User: How can an antibody cover an oily, mostly helical patch while satisfying the polar and acidic groups around it? The target is a Bacillus HTH MerR-type domain-containing protein.

Target: MDSYKLTKSDVIKIFNTTKETLRFYEEKGLVQPKVGKNNYRLYGNEDLQRISQIFFCKDMGFSIEEIDLVINKRNIINNMNTRI

Starting Fv: VH: QVQLLESGGKLVKPGGSLRLSCAASGFTSNPLMEIWIRQAPGKGLEWISYINPLLDVIIYADSLMGRFTISRDNAKNSLYLQMNSLRTEDTAVYYCARYGDVYGPNVPYTPVLNHWGQGTLVTVSS VL: DIVMTQSPLSLPVTPGEPASISCRSSQSLLKKGGNQYLEWYLQKPGQSPQLLIYLVSNRLSGVPDRFSGSGSGTDFTLKISRVEAEDAGVYYCMQTSGKRITFGGGTKVEIK

Backbone model:
């Protein structure tokens, strides 16, 4: 449920990032904010969690390509744990 | 309220095997990362392994390569550690831990390792 | 692996006095975006570790303001402005700046 919506400007301030970075994540399908009236992007809690997780993984040393591949795999194959 | 609960710790002879479990309850989402950390008696904390479902990645500490296997059962919301070829130096309290997120006005949004179980004791002795 | 070195190993403190704990990393924790993934934990006797400070200096909600973290690069400090009896335990720093997690060796704070 969307109880709170942030603009792209809000998200840029929160994460100290750029609109180019957020556009890149959206184009890759890594983050899928809702499109509101007048084509403004609206970010909810799930979007903020995903963005924070992407930055965290990048800073640990994982490449964006590694992150992108796994997200596509999850969307297609309904990710399960890697072993029992 | 959220909880992590480890189980399976017991006395095992050197060369033996043991599987630890960590049951998660009260969490509303799948984890970013779930981690095993151990603490030998009178010693500090030592990271063992983590699983990161977002990346479909498992990473182990160098010193434990090949003897321990981490796994997860999404349906049971449980994390496991299979330990083989146990040695006396593996004697420790084993903790599972999970990343949560920090939110709020004027605070950095970031994953933090803020959820820990109470630990389960593994003793490897003749 | 990034080695985390804490000092002192043991720190006896009189209640009401300040305490200072040092954590040094074998390489810089600073990331391109400015983040430094350095966390501080307290393990009270008989308990699991609990998070106090994340990203060098940010207190987790509910952590008293007598705790403060600082530092940059390779040198980090946890300060307790006025130690209370409930602050006794072992303090650990931890880094997640690489793919592998490492902890400092711990600093035991004892109330005299």
């Amino acid at each position: 449920m969307d109880s709170y919506k942030l603009t792209k400007s809000d998200v840029i301030k929160i994460f100290n990032t750029t609109k180019e970075t957020l556009r890149f994540y959206e184009e890759k399908g890594l983050v899928q904010p809702k499109v509101g009236k007048n084509n403004y992007r609206l970010y909810g809690n799930e979007d903020l969690q995903r963005i924070s997780q992407i930055f965290f993984c990048k800073d640990m040393g994982f490449s964006i390509e590694e992150i992108d591949l796994v997200i596509n795999k999850r969307n297609i194959i309904n990710n399960m744990n890697t072993r029992i | 309220q959220v909880q992590l609960l480890e189980s399976g710790g017991k006395l095992v002879k050197p060369g033996g095997s043991l599987r630890l479990s960590c049951a998660a309850s009260g969490f509303t989402s799948n984890p970013l990362m779930e981690i095993w950390i151990r603490q030998a008696p009178g010693k500090g904390l030592e990271w063992i392994s983590y699983i990161n479902p977002l990346l479909d990645v498992i990473i182990y500490a160098d010193s434990l390569m090949g003897r321990f296997t981490i796994s997860r059962d999404n349906a049971k919301n449980s994390l496991y550690l299979q330990m083989n070829s146990l040695r006396t130096e593996d004697t420790a309290v084993y903790y599972c831990a999970r990343y949560g997120d920090v939110y709020g006005p004027n605070v950095p949004y970031t994953p933090v390792l803020n959820h820990w179980g109470q630990g389960t004791l593994v003793t490897v002795s003749s | 692996d990034i080695v985390m070195t804490q000092s002192p190993l043991s720190l006896p403190v009189t209640p009401g006095e300040p305490a200072s704990i040092s954590c040094r990393s074998s390489q810089s924790l600073l990331k391109k975006g400015g983040n430094q993934y350095l966390e501080w934990y307290l393990q009270k006797p008989g308990q699991s570790p609990q998070l106090l400070i994340y990203l060098v200096s940010n207190r987790l909600s509910g952590v008293p303001d007598r705790f403060s973290g600082s530092g940059s690069g390779t040198d980090f400090t946890l300060k307790i402005s006025r130690v209370e009896a409930e602050d006794a335990g072992v303090y650990y720093c931890m880094q997640t700046s690489g793919k592998r997690i490492t902890f400092g060796g711990g600093t035991k704070v004892e109330i005299k």

Expert: It must suit both the hydrophobic surface of target Phe56, Met60 and Phe62 and neighbours such as target Gln53 and Asp59. Every structure here is computed, so each effect on binding is a prediction, not a measurement. Numbering is sequential along each chain, and the template is the best design so far.

User: Heavy-chain L32K + light-chain K99L binds about as well as the template. True or false?

Expert: False; predicted binding is worse. The heavy-chain leucine rests against target Gln53 and Phe56, whereas lysine only grazes Gln53, and the pose shifts. The light-chain edit preserves its contacts, so lost heavy-chain packing seems the likelier cause.

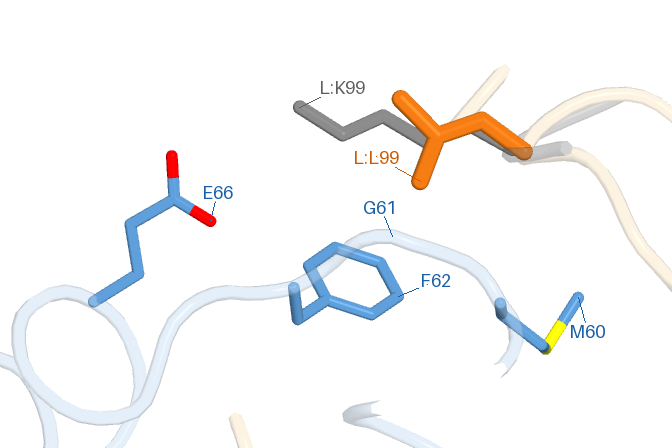
Light-chain K99L, old side chain gray and new orange, with target Met60, Gly61, Phe62 and Glu66 in blue. The close-ups each come from a single predicted structure, whose polar contacts are dashed; some don't hold up in repeat predictions, and the text doesn't count them.

User: Does heavy-chain D101E + Y103F with light-chain T96A improve or spoil binding?

Expert: Neither, by prediction, so the template stays. Glutamate settles against target Gln49, which the shorter aspartate only brushes. The other two positions make little or no contact either way.

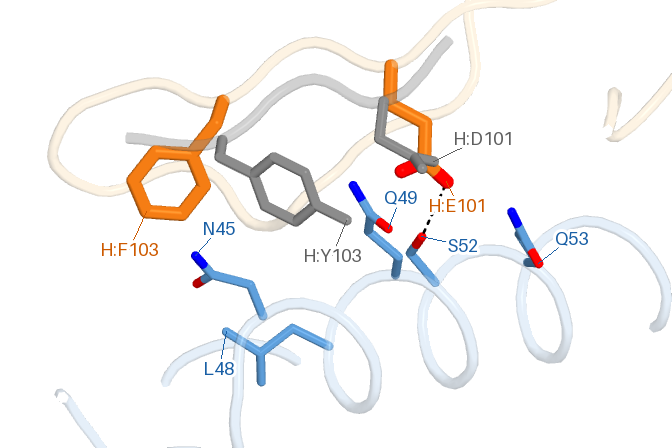
Heavy-chain D101E + Y103F with target Gln49, Ser52 and Gln53.

User: Does heavy-chain P111F + light-chain G33D outperform the template?

Expert: No, it is predicted to underperform badly. The proline fits against target Ser52, Gln53 and Phe56, while the glycine skims target Asn16. Phenylalanine may be too bulky, but the design cannot be placed reliably, so its contacts are unknown.

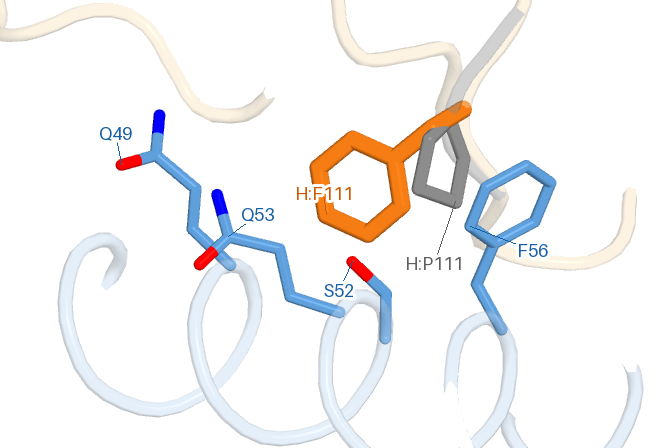
Heavy-chain P111F, laid onto the template's pose, with target Ser52, Gln53 and Phe56.

User: Would you expect heavy-chain Y99G + Y103R to destabilise the complex?

Expert: Yes, severe destabilisation is expected. Glycine removes the ring lying against target Phe56, while heavy-chain position 103 has no lasting contact before or after. The pose moves and other packing on target Phe56, Cys57 and Met60 disappears, suggesting that the ring supports the hydrophobic core.

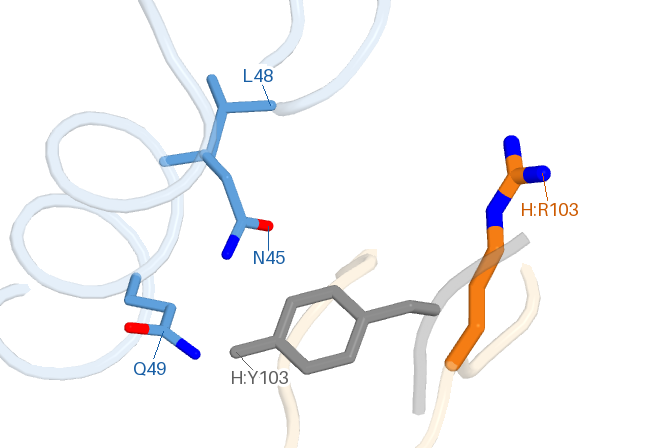
Heavy-chain Y103R with target Asn45, Leu48 and Gln49.

User: Does heavy-chain P53V + light-chain K31R cost any binding?

Expert: No, predicted binding holds, and the template is unchanged. Arginine repeats lysine's hydrogen bond to the backbone of target Asp59, and valine gives up only proline's glancing contacts with target Val70 and Arg74.

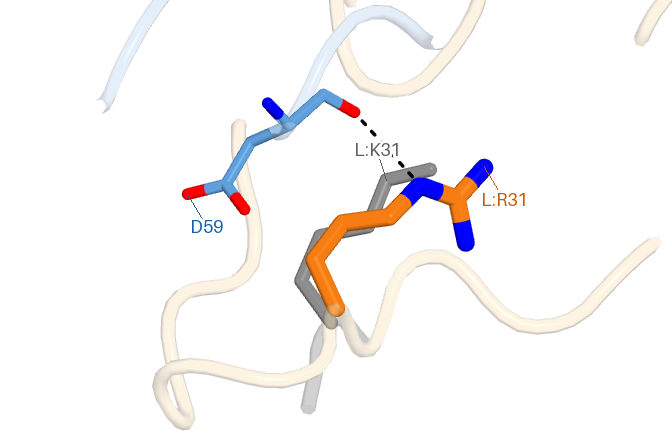
Light-chain K31R with target Asp59.

User: Which direction does binding move with light-chain Y37R + K99R?

Expert: Upward in the prediction, making this the template. Light-chain Arg37 keeps tyrosine's packing on target Phe56 and Asp59 but turns the hydrogen bond to Asp59 into a salt bridge. Light-chain Arg99 keeps the backbone bond to target Met60, adding a hydrogen bond to target Gly61's backbone and a salt bridge to target Glu66. Pairing with these acids probably helps, though the edits' shares are not separated here.

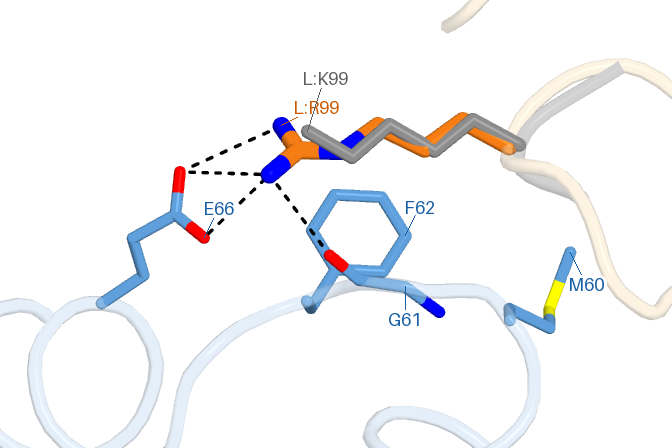
Light-chain K99R with target Met60, Gly61, Phe62 and Glu66.

User: Heavy-chain D56R + light-chain R99Q and the template bind about equally. True or false?

Expert: True, as modelled, and neither edit is kept. Glutamine loses the links to target Gly61 and Glu66 but retains the backbone bond to target Met60. The heavy-chain arginine leans on target Val70, which aspartate hardly reaches. Either that salt bridge is dispensable or new contacts in the shifted pose compensate.

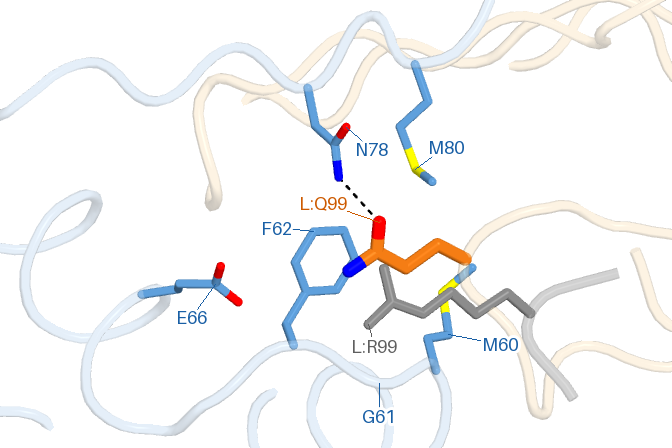
Light-chain R99Q with target Met60, Gly61, Phe62 and Glu66.

User: Does heavy-chain L32H with light-chain R37K + R99F tend to improve or spoil binding?

Expert: It spoils predicted binding severely. The edits replace a leucine touching target Gln53 and both arginines that pair with target Asp59 and Glu66. No dependable pose emerges, so contacts cannot assign the blame.

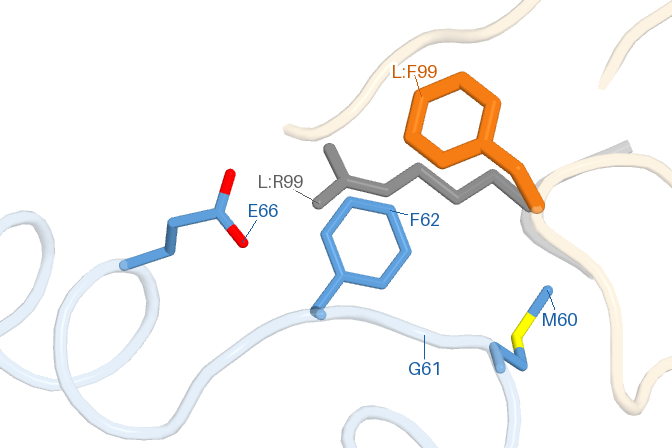
Light-chain R99F, laid onto the template's pose, with target Met60, Phe62 and Glu66.

User: Does heavy-chain N52G + P108H + P111L outperform the template?

Expert: No, it underperforms in the model. Histidine gains a hydrogen bond to target Ile14's backbone, but glycine loses a faint contact with target Cys57, and leucine keeps target Phe56 while losing Ser52. Heavy-chain Leu55 also leaves target Cys57 and Phe62. Adding a glycine and removing two prolines may loosen the loops.

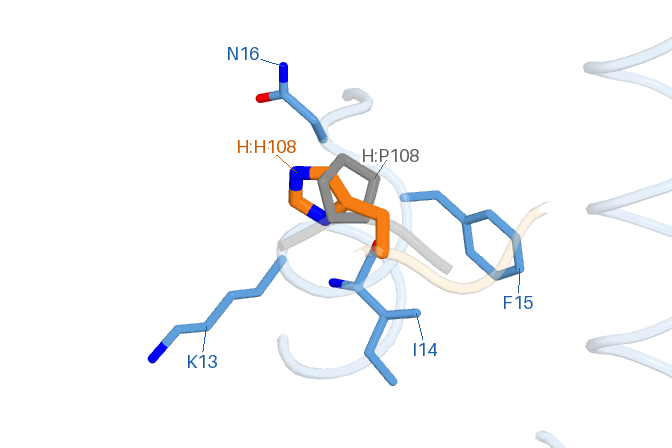
Heavy-chain P108H with target Ile14 and Phe15.

User: Would heavy-chain Y50F + P111D destabilise the complex?

Expert: Yes, the predicted loss is large. Phenylalanine preserves tyrosine's contact with target Met60. Aspartate gives up proline's fit against target Ser52 and Phe56, only skimming Gln53 and Phe56 in an altered pose. A charge beside that aromatic ring is the likelier problem.

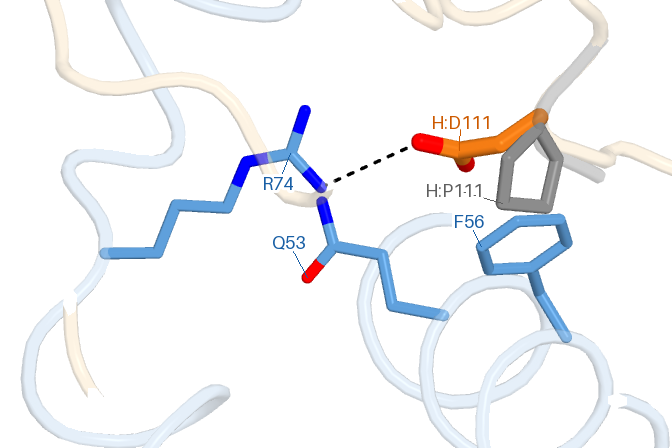
Heavy-chain P111D, with the template laid onto the new pose, and target Gln53, Phe56 and Arg74.

User: Does heavy-chain N52H + G104Y with light-chain T96V cost anything?

Expert: No, it gains predicted binding and becomes the template. Valine presses against target Met60, which the more polar threonine only brushes, and as the pose adjusts, light-chain Gly98 forms a backbone hydrogen bond with that methionine. Histidine, like asparagine, makes only faint contact, and heavy-chain position 104 still makes no steady one. A closer fit around the methionine is a plausible reason, but no edit is isolated.

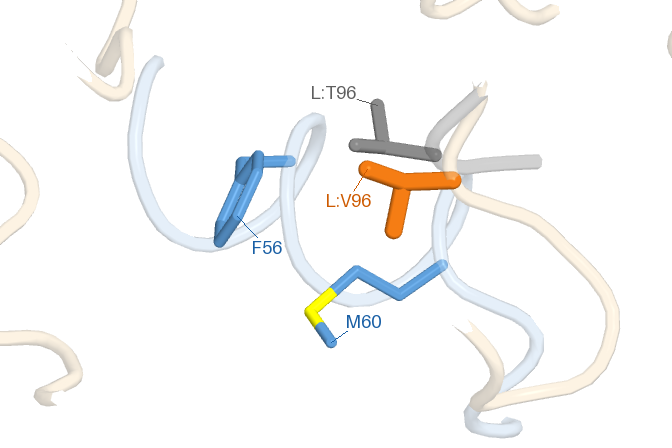
Light-chain T96V with target Phe56 and Met60.

User: Which way does binding move with heavy-chain P31L + L54V?

Expert: Downward, by prediction. The new leucine gains a backbone hydrogen bond to target Gln53, but the shorter valine loses target Ile71. The pose changes, and heavy-chain Leu32 leaves target Gln53 and Phe56. Lost packing apparently outweighs the added bond.

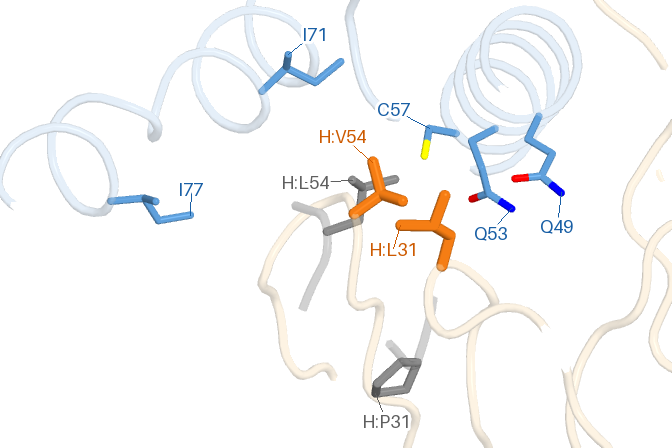
Heavy-chain P31L + L54V with target Gln53, Cys57 and Ile71.

User: Heavy-chain P53V with light-chain K31R + R37Y matches the template. True or false?

Expert: False; computed binding is weaker. Valine gains a backbone bond to target Arg74, and light-chain position 31 still touches target Asp59, but tyrosine reduces the salt bridge with that acid to a hydrogen bond. The first two edits are neutral together on the starting template, which points to R37Y.

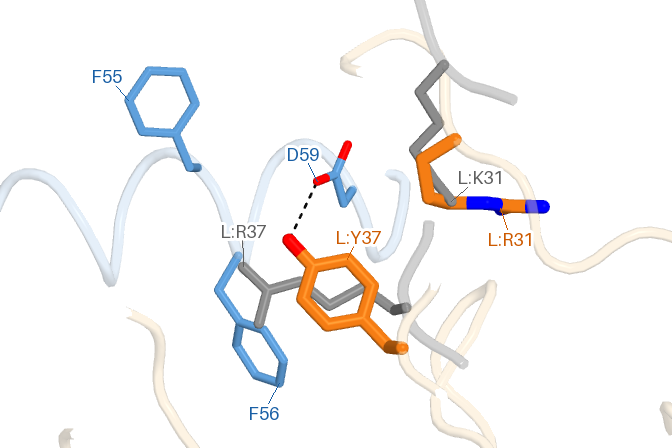
Light-chain K31R + R37Y with target Phe55, Phe56 and Asp59.

User: Does heavy-chain Y50I with light-chain R37I + G98Y improve or spoil binding?

Expert: It is predicted to spoil it greatly. The heavy-chain isoleucine scarcely reaches target Met60, where the ring rests in the template. The light-chain isoleucine touches target Phe56, Asp59 and Met60 but cannot form the salt bridge, while the new tyrosine keeps glycine's backbone bond. The pose shifts, and both losses may contribute.

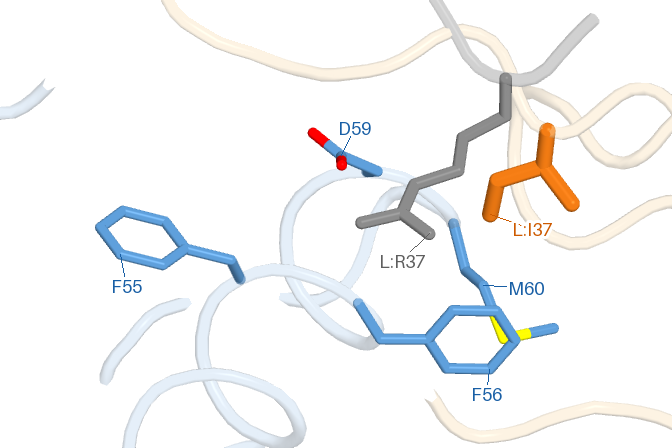
Light-chain R37I with target Phe56, Asp59 and Met60.

User: Does heavy-chain L32I + D101F outperform the template?

Expert: Yes, it is predicted to, and both edits carry forward. Isoleucine keeps leucine's contacts with target Gln53 and Phe56. Phenylalanine trades aspartate's hydrogen bond to target Gln49 for packing across Gln49, Ser52 and Gln53. The backbones of heavy-chain Pro108, Tyr109 and Thr110 also gain hydrogen bonds to target Ser52. The ring may help seat this loop, though isoleucine could share the credit.

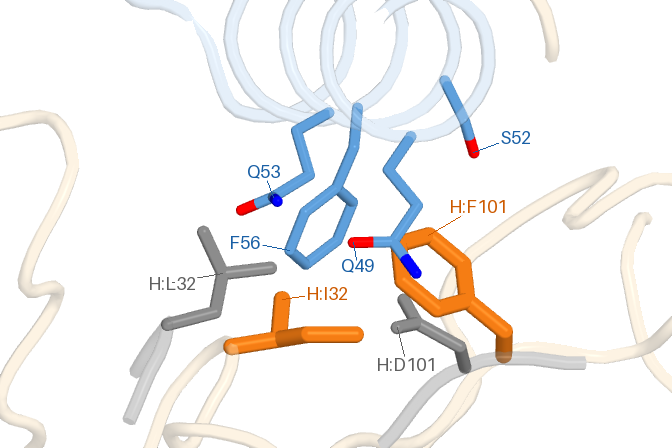
Heavy-chain L32I + D101F with target Gln49, Ser52, Gln53 and Phe56.

User: Would you expect heavy-chain I32L + light-chain R37Y to destabilise the complex?

Expert: Yes, the modelled complex is much less stable. Leucine touches the same residues as isoleucine, but tyrosine again replaces the salt bridge to target Asp59 with a hydrogen bond. Heavy-chain Met33, His52 and Phe101 lose packing on target Phe56, Met60 and Ser52, respectively. The missing charge probably matters, and side-chain shape may too.

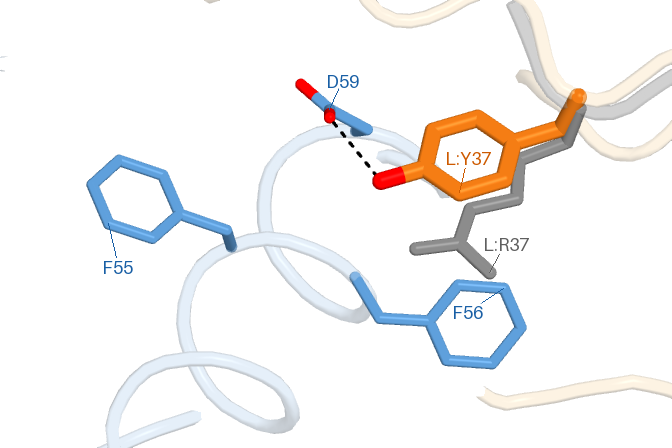
Light-chain R37Y, with the template laid onto the new pose, and target Phe55, Phe56 and Asp59.

User: Which design is best overall?

Expert: The one combining heavy-chain L32I + N52H + D101F + G104Y with light-chain Y37R + T96V + K99R. Its predicted binding is far better than at the start, and its interface is modelled confidently.

Final Fv: VH: QVQLLESGGKLVKPGGSLRLSCAASGFTSNPIMEIWIRQAPGKGLEWISYIHPLLDVIIYADSLMGRFTISRDNAKNSLYLQMNSLRTEDTAVYYCARYGFVYYPNVPYTPVLNHWGQGTLVTVSS VL: DIVMTQSPLSLPVTPGEPASISCRSSQSLLKKGGNQRLEWYLQKPGQSPQLLIYLVSNRLSGVPDRFSGSGSGTDFTLKISRVEAEDAGVYYCMQVSGRRITFGGGTKVEIK

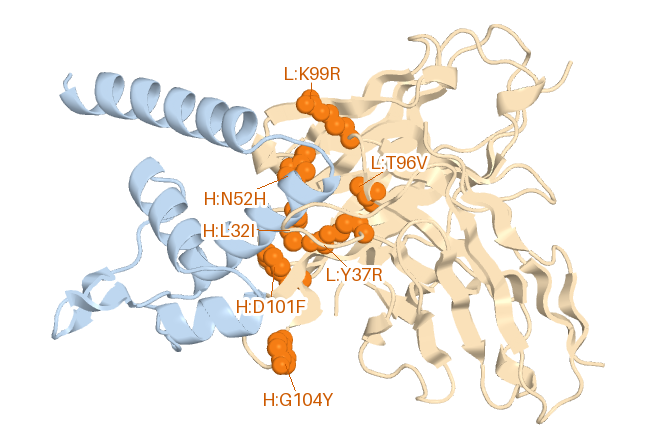
The final complex, target pale blue and binder pale orange, with side chains that differ from the start as orange spheres.

User: What does this target want from a binder?

Expert: The predictions favor a hydrophobic core with charge pairing at its edge. Heavy-chain Ile32, Met33, Tyr99 and compact Pro111 cover target Phe56. A ring at heavy-chain position 50 and light-chain Val96 meet target Met60, while heavy-chain Leu54 and Leu55 reach target Ile71 and Phe62. Heavy-chain Phe101 lies across target Gln49 to Gln53, and backbone hydrogen bonds hold target Ser52 and Met60.

At the edge, they favor light-chain Arg37 paired with target Asp59; the bridge from light-chain Arg99 to target Glu66 looks more negotiable. Although the edits come in groups, the predictions argue against replacing light-chain Arg37 or heavy-chain Pro111, adding charge at heavy-chain position 32, or shrinking heavy-chain Tyr50, Leu54 or Tyr99.